# Fitting a nanobody to a YCII-related protein, one mutation at a time

A tryptophan on a helix offers a broad aromatic surface, with acidic side chains, a methionine and a strand nearby. This is the site on our target, a YCII-related domain-containing protein from Pseudomonadota.

Target sequence: MPQYIVICRMQDPLDPELQRKRAELRPAHIEGASKLQAEGKLLLGGMVQDEAGNPAGSGCICNFDNEAALWEWLDNDPWMLGGVWHSVEVIPFKVAEHYLKH

Starting nanobody: QVQLVESGGGSVQAGGSLRLSCAASGRTSSIKTMAWFRQAPGKERENVAVIAWYGSKTYYAESVKGRFTISRDNAKNTVYLQMNSLKPEDTAVYYCAADTTYINGIPTESDYAYWGQGTQVTVSS

Predicted starting complex, target first:
Amino acid sequence: MPQYIVICRMQDPLDPELQRKRAELRPAHIEGASKLQAEGKLLLGGMVQDEAGNPAGSGCICNFDNEAALWEWLDNDPWMLGGVWHSVEVIPFKVAEHYLKH
Amino acid sequence: QVQLVESGGGSVQAGGSLRLSCAASGRTSSIKTMAWFRQAPGKERENVAVIAWYGSKTYYAESVKGRFTISRDNAKNTVYLQMNSLKPEDTAVYYCAADTTYINGIPTESDYAYWGQGTQVTVSS
Repeated sequence: MPQYIVICRMQDPLDPELQRKRAELRPAHIEGASKLQAEGKLLLGGMVQDEAGNPAGSGCICNFDNEAALWEWLDNDPWMLGGVWHSVEVIPFKVAEHYLKH
Repeated sequence: QVQLVESGGGSVQAGGSLRLSCAASGRTSSIKTMAWFRQAPGKERENVAVIAWYGSKTYYAESVKGRFTISRDNAKNTVYLQMNSLKPEDTAVYYCAADTTYINGIPTESDYAYWGQGTQVTVSS
């Protein structure tokens, strides 16, 4: 199954309205991310931070059948729909075998 | 690097149709979004339509919604703009644009790294 690194960035992490919207939508985002994790699609997820440690975006390592399937998730994530994610980078990736369980 | 070449421009009477094409070459596997912009004489360049390279998301400027359709053929690395019910106000140079990062929201000129040279569309009364 193809793997990807996904980096999503906020347009202006210093905008308090954008930070408020991120927090408001976070429970719905986490619910979706937890479902993907349970399905084995989301391997690792985290918060992209600015230099002060404030939220500035999201990052993940994930599995999907193809990039189109990945975009079906990304297009419908609450943070995408709510405009919290401004830019999205998708990088084909392969987790090194050293980190895989035997 | 991505190179973009537009074609299909020309002159038509009001109410007519044209289909623009934008062929992408180079590192086309990195494209995540493509768009059409236009610039009329003496005006700033404005977004006309946007298409995600994956999925089904599209966006249209209000002035063209219902008349223009953006589409893509990923196998040919080509984006199309079908322009119907053309008006004199649609007269402009039409530019194809692309970027390797998907941008969520109202698109601006600065969101796109790669640009074609433009193709002229002229709509006569």

Every structure and outcome here is computed, with predicted scores standing in for measured affinities. Numbering is sequential along each chain, without an antibody scheme.

That tryptophan is the target's Trp71, and the binder initially meets it with Tyr54 and Tyr102. All three binding loops, CDR1 to CDR3, reach the site. Each design makes one mutation in the running best, beginning with the starting nanobody.

## Threonine in place of Lys57

What does a short polar side chain do in CDR2?

Result: The design scores below the running best. Lys57 lay against the target's Asp75, and with threonine no reliable complex emerges. The lost reach or charge may be responsible.

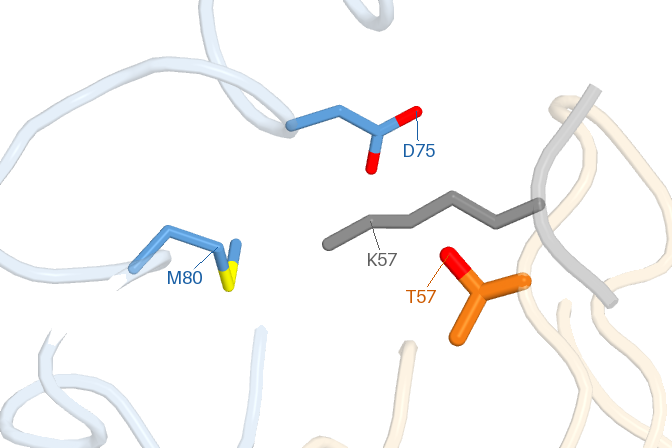
Threonine (orange) in place of Lys57 (gray), with target residues Asp75 and Met80 (blue). Each close-up shows one of several predicted models, with close polar atoms joined by dashes; a bond that most other predictions lack is treated as absent in the text.

## Histidine in place of Asn104

How does histidine fare at this CDR3 position?

Result: It scores below the running best. Asn104 hydrogen-bonded to the target's backbone at Met80 and Trp85, rested against Met80 and His86, and paired backbones with His86. The variant's placement is uncertain; perhaps the rigid polar ring fits poorly.

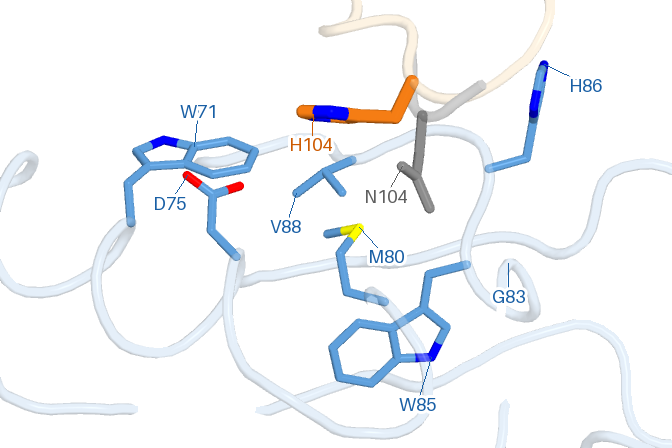
Histidine in place of Asn104, with target residues including Met80, Trp85 and His86.

## Glutamate in place of Tyr102

What if an aromatic residue in CDR3 becomes acidic?

Result: This mutation scores below the running best. Tyr102 nestled against the target's Trp71, Met80 and Val88, with a backbone hydrogen bond to Val88. Glutamate yields no dependable model, and its charge probably suits that hydrophobic patch badly.

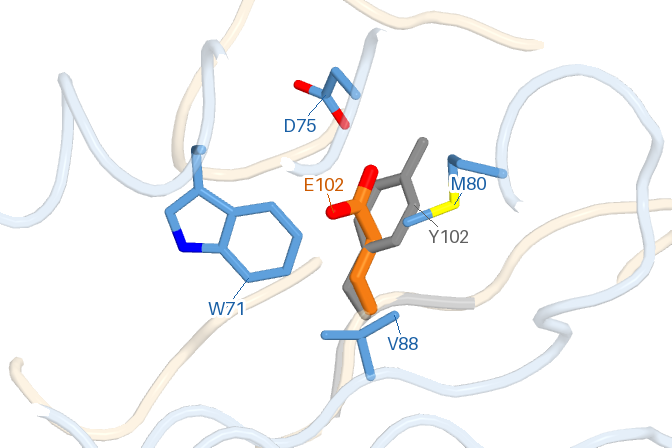
Glutamate in place of Tyr102, with the target's Trp71, Asp75, Met80 and Val88.

## Aspartate in place of Lys57

What follows from reversing this CDR2 charge?

Result: Aspartate scores below lysine. The prediction settles on no clear arrangement, but an acid replacing lysine beside the target's Asp75 could be repelled.

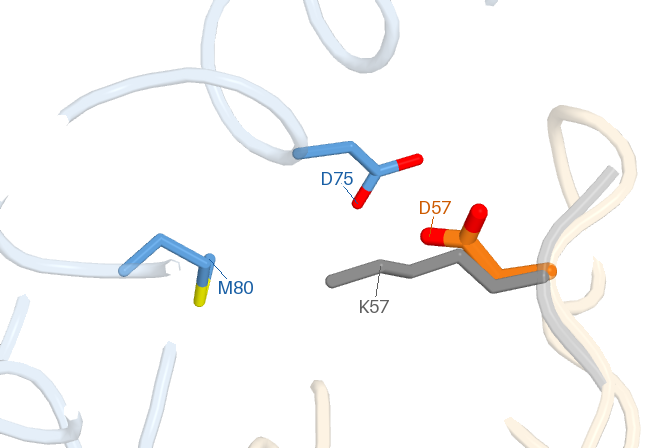
Aspartate in place of Lys57, laid onto the earlier pose, with the target's Asp75 and Met80.

## Glutamate in place of Lys57

How does a longer acid compare?

Result: It also scores below the running best, with no trustworthy structure. Glutamate has more reach than aspartate, but would still present a negative charge to the target's Asp75.

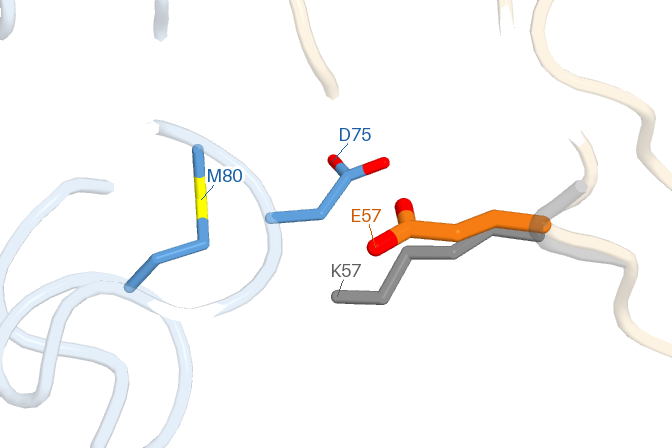
Glutamate in place of Lys57, laid onto the earlier pose, with the target's Asp75 and Met80.

## Leucine in place of Asn104

What happens when this CDR3 amide becomes a similarly sized hydrocarbon?

Result: The design scores about level with the running best, which keeps Asn104. Leucine gives up the hydrogen bonds to the target's Met80 and Trp85, retains backbone pairing with His86, and packs against Trp71, Met80 and Val88.

Elsewhere, binder Ser56 gains hydrogen bonds to target Asp75, and binder Lys57 leaves Asp75 to bond with the Met80 backbone. Binder Tyr102 and Ile103 lose their packing against target Met80 and Ser87, respectively. The gains and losses seem to cancel.

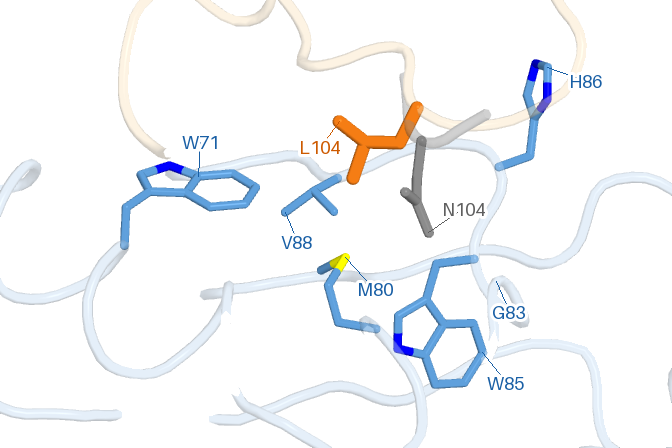
Leucine in place of Asn104, with target residues including Trp71, Met80, His86 and Val88.

## Valine in place of Lys57

How does a small hydrophobic residue do here in CDR2?

Result: Valine scores below the running best and leaves the docking unresolved. Like threonine and both acids, it lacks a long, positive side chain, suggesting that this is what the target's Asp75 favors.

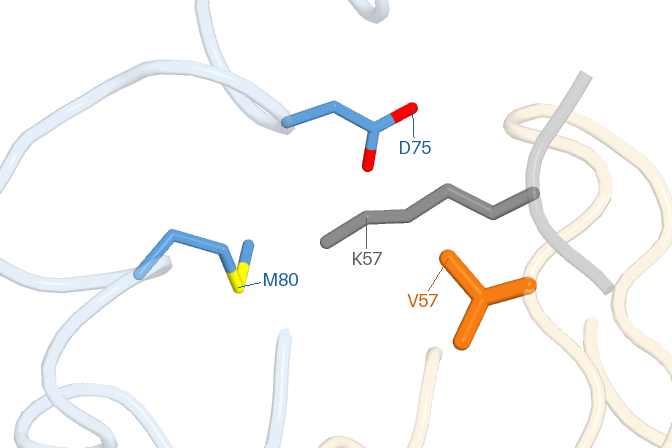
Valine in place of Lys57, with the target's Asp75 and Met80.

## Histidine in place of Tyr102

What does a smaller aromatic ring do in CDR3?

Result: The design scores below the running best. Its contacts cannot be read reliably, but the more polar histidine may cover the target's Trp71, Met80 and Val88 less well than tyrosine does.

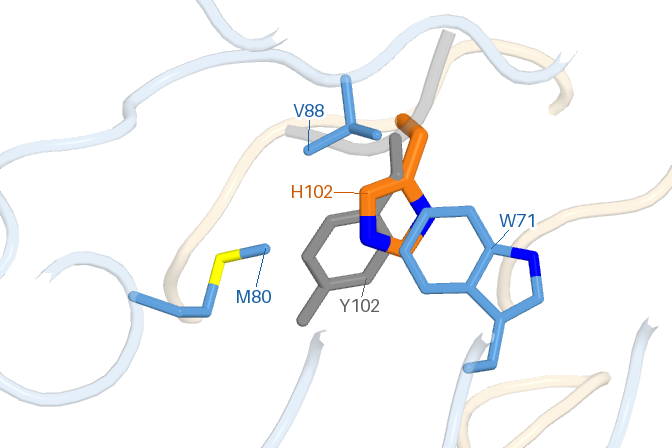
Histidine in place of Tyr102, with the target's Trp71, Met80 and Val88.

## Serine in place of Ile103

What if the neighboring CDR3 residue becomes small and polar?

Result: Serine scores below isoleucine. Ile103 leaned on the target's Ser87, and the variant has no convincing placement. Isoleucine's branched bulk may supply packing or keep the loop extended along the target's strand.

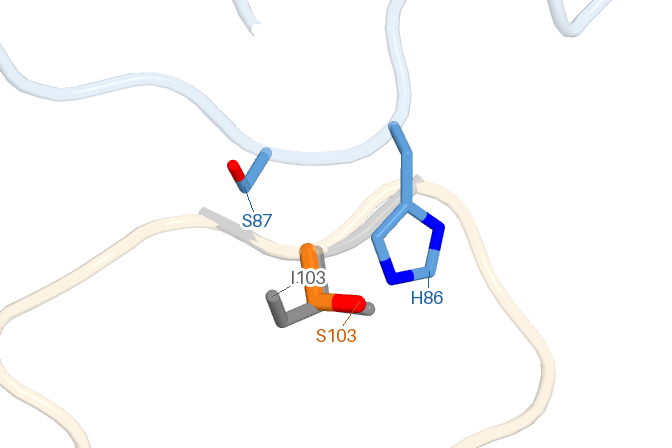
Serine in place of Ile103, with the target's His86 and Ser87.

## Leucine in place of Tyr102

How does a hydrophobic side chain without a ring compare?

Result: Leucine scores below the running best, with an uncertain complex. Taken with glutamate and histidine, this suggests that the target's Trp71, Met80 and Val88 prefer a large aromatic partner.

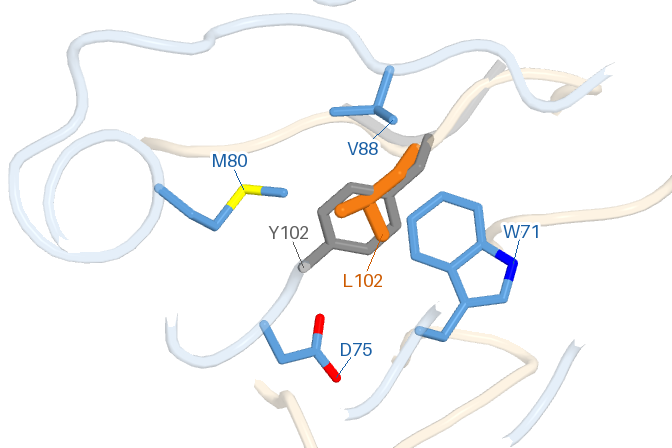
Leucine in place of Tyr102, with the target's Trp71, Asp75, Met80 and Val88.

## Isoleucine in place of Thr101

What comes of making this branched CDR3 residue nonpolar?

Result: The design scores far above the running best and takes its place. Thr101 only grazed the target's Ser87, Val88 and Glu89, whereas isoleucine packs against Ser87. That modest contact hardly explains so large a gain; isoleucine may also favor a suitable loop shape.

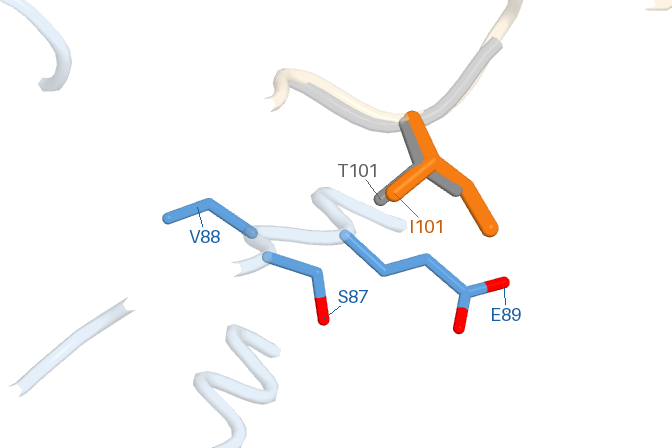
Isoleucine in place of Thr101, with the target's Ser87, Val88 and Glu89.

## Asparagine in place of Asp99

With Ile101 carried forward, what does removing a charge early in CDR3 do?

Result: This design scores above the running best, and Asn99 is kept too. Neither residue at position 99 touches the target consistently. Binder Lys32 gains packing against target Trp71, while binder Ile101 loses its packing against Ser87. The benefit looks indirect, perhaps through loop shape or less negative charge near an acidic site.

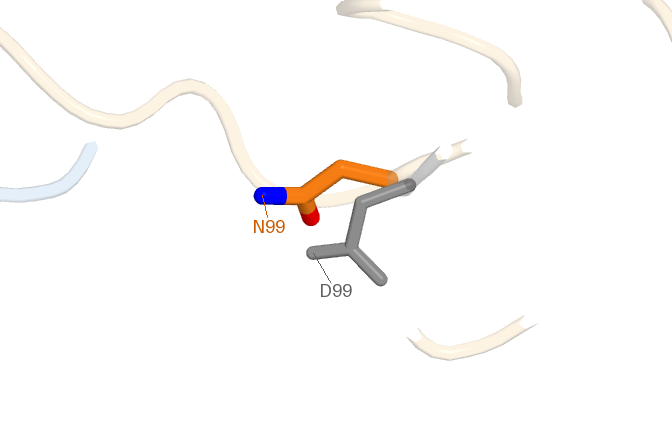
Asparagine in place of Asp99, with no target residue close enough to draw.

## Valine in place of Tyr54

What happens when this CDR2 ring gives way to a small branched group?

Result: Valine scores far below the running best. Tyr54 covered the target's Glu67, Ala68 and Trp71, while valine, apparently too short, makes no lasting contact. Binder Lys32 also loses its salt bridge to Glu67 and its packing against Trp71 and Val90. Binder Asp111 gains a hydrogen bond and packing with target His86, evidently too little to compensate.

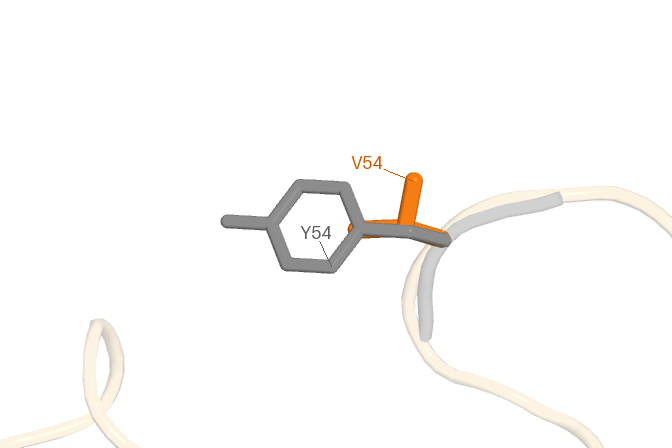
Valine in place of Tyr54, with the old binder laid onto the new pose and no target residue near enough to draw.

## Proline in place of Ile101

How does CDR3 respond to a constrained backbone here?

Result: The mutation scores far below the running best. Ile101 only brushed the target's Ser87, Val88 and Glu89, so lost packing explains little. No credible complex is predicted, possibly because proline bends the loop beside binder Tyr102.

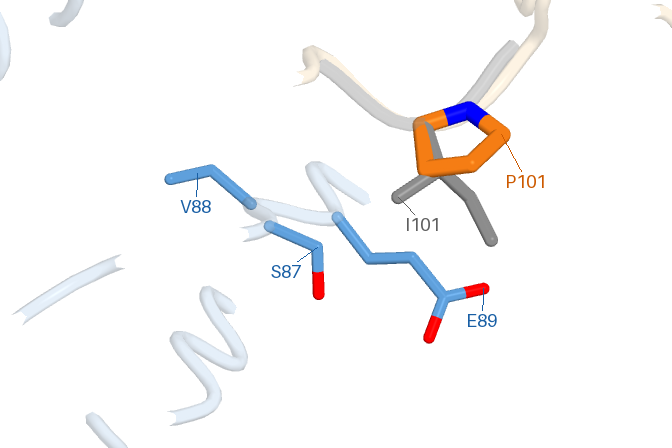
Proline in place of Ile101, with the target's Ser87, Val88 and Glu89.

## Tryptophan in place of Tyr54

What does a larger aromatic group do in CDR2?

Result: Tryptophan scores below tyrosine. It keeps the packing against the target's Glu67, Ala68 and Trp71 and adds a hydrogen bond to Glu67. The contacts do not explain the drop, though the bulkier ring may fit less comfortably.

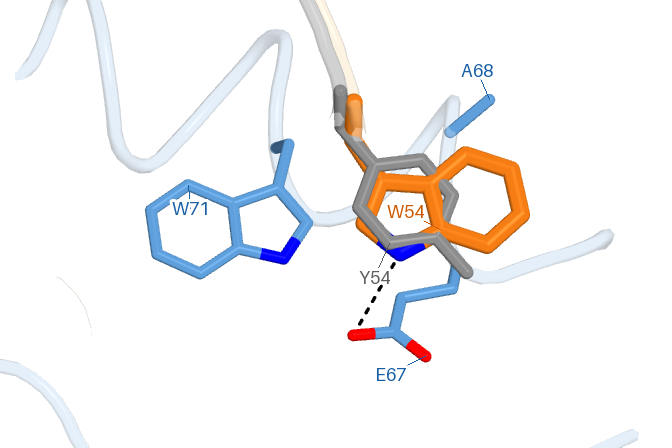
Tryptophan in place of Tyr54, with the target's Glu67, Ala68 and Trp71.

## Proline in place of Asn104

What if this CDR3 residue becomes cyclic?

Result: Proline scores far below the running best, and its position on the target is unclear. It has neither asparagine's amide, which bonded to the target's Met80 and Trp85, nor a backbone NH. Since leucine managed without the amide, disrupted backbone pairing with target His86 or a distorted loop is the likelier cause.

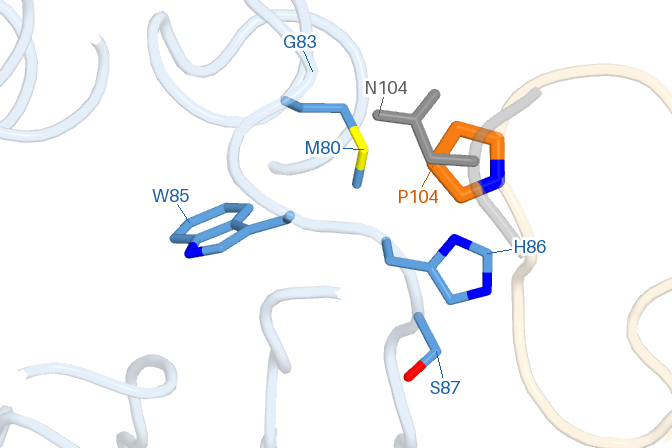
Proline in place of Asn104, with target residues including Met80, Trp85 and His86.

## Glycine in place of Lys32

What is the effect of removing this CDR1 side chain?

Result: The design scores far below the running best. Lys32 formed a salt bridge with the target's Glu67 and lay against Trp71 and Val90. Glycine gives no reliable model, plausibly because it offers neither charge nor packing and loosens the loop.

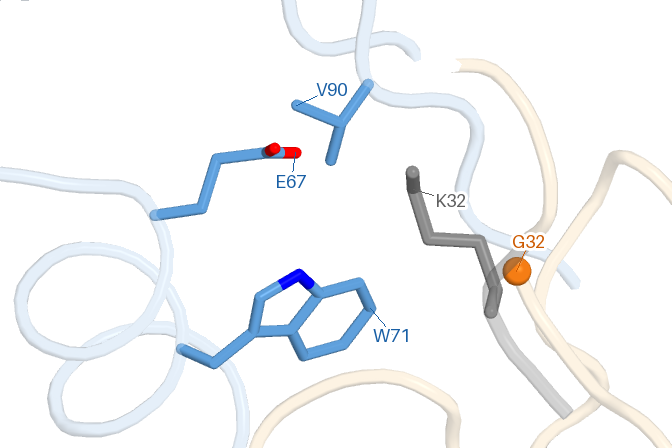
Glycine in place of Lys32, with the target's Glu67, Trp71 and Val90.

## The final design

The overall best carries isoleucine in place of Thr101 and asparagine in place of Asp99. It scores far above the start, and its interface is predicted with moderate confidence.

Final sequence: QVQLVESGGGSVQAGGSLRLSCAASGRTSSIKTMAWFRQAPGKERENVAVIAWYGSKTYYAESVKGRFTISRDNAKNTVYLQMNSLKPEDTAVYYCAANTIYINGIPTESDYAYWGQGTQVTVSS

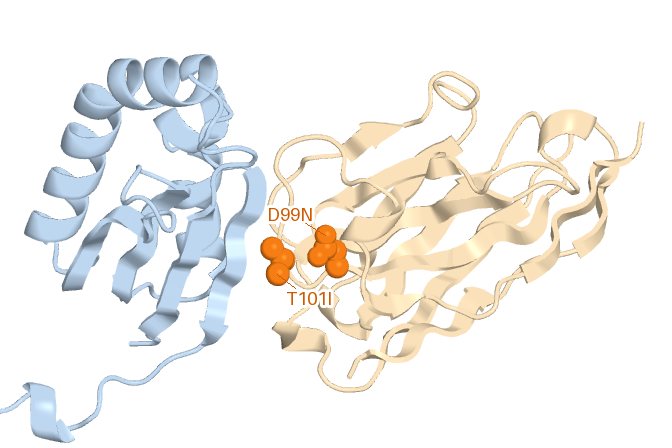
The final complex, with the target pale blue, the binder pale orange, and binder Asn99 and Ile101 as orange spheres.

## What this target wants

Along the target's helical surface, the predictions favor lysines facing acids: in the final model, binder Lys32 and Lys57 form salt bridges with target Glu67 and Asp75. They also favor tyrosines at binder positions 54 and 102, both against target Trp71.

Along the strand, they favor a CDR3 whose residues 102 and 104 pair backbones with target Val88 and His86, with binder Ile103 against Ser87. Position 104 accepts asparagine or, at least in the starting design, leucine. Isoleucine at 101 and neutral asparagine at 99 help despite little or no direct contact.

The predictions argue against shortening or reversing the charge of Lys57, stripping Lys32 of its side chain, resizing either tyrosine, and placing serine at 103, histidine at 104, or proline at 101 or 104.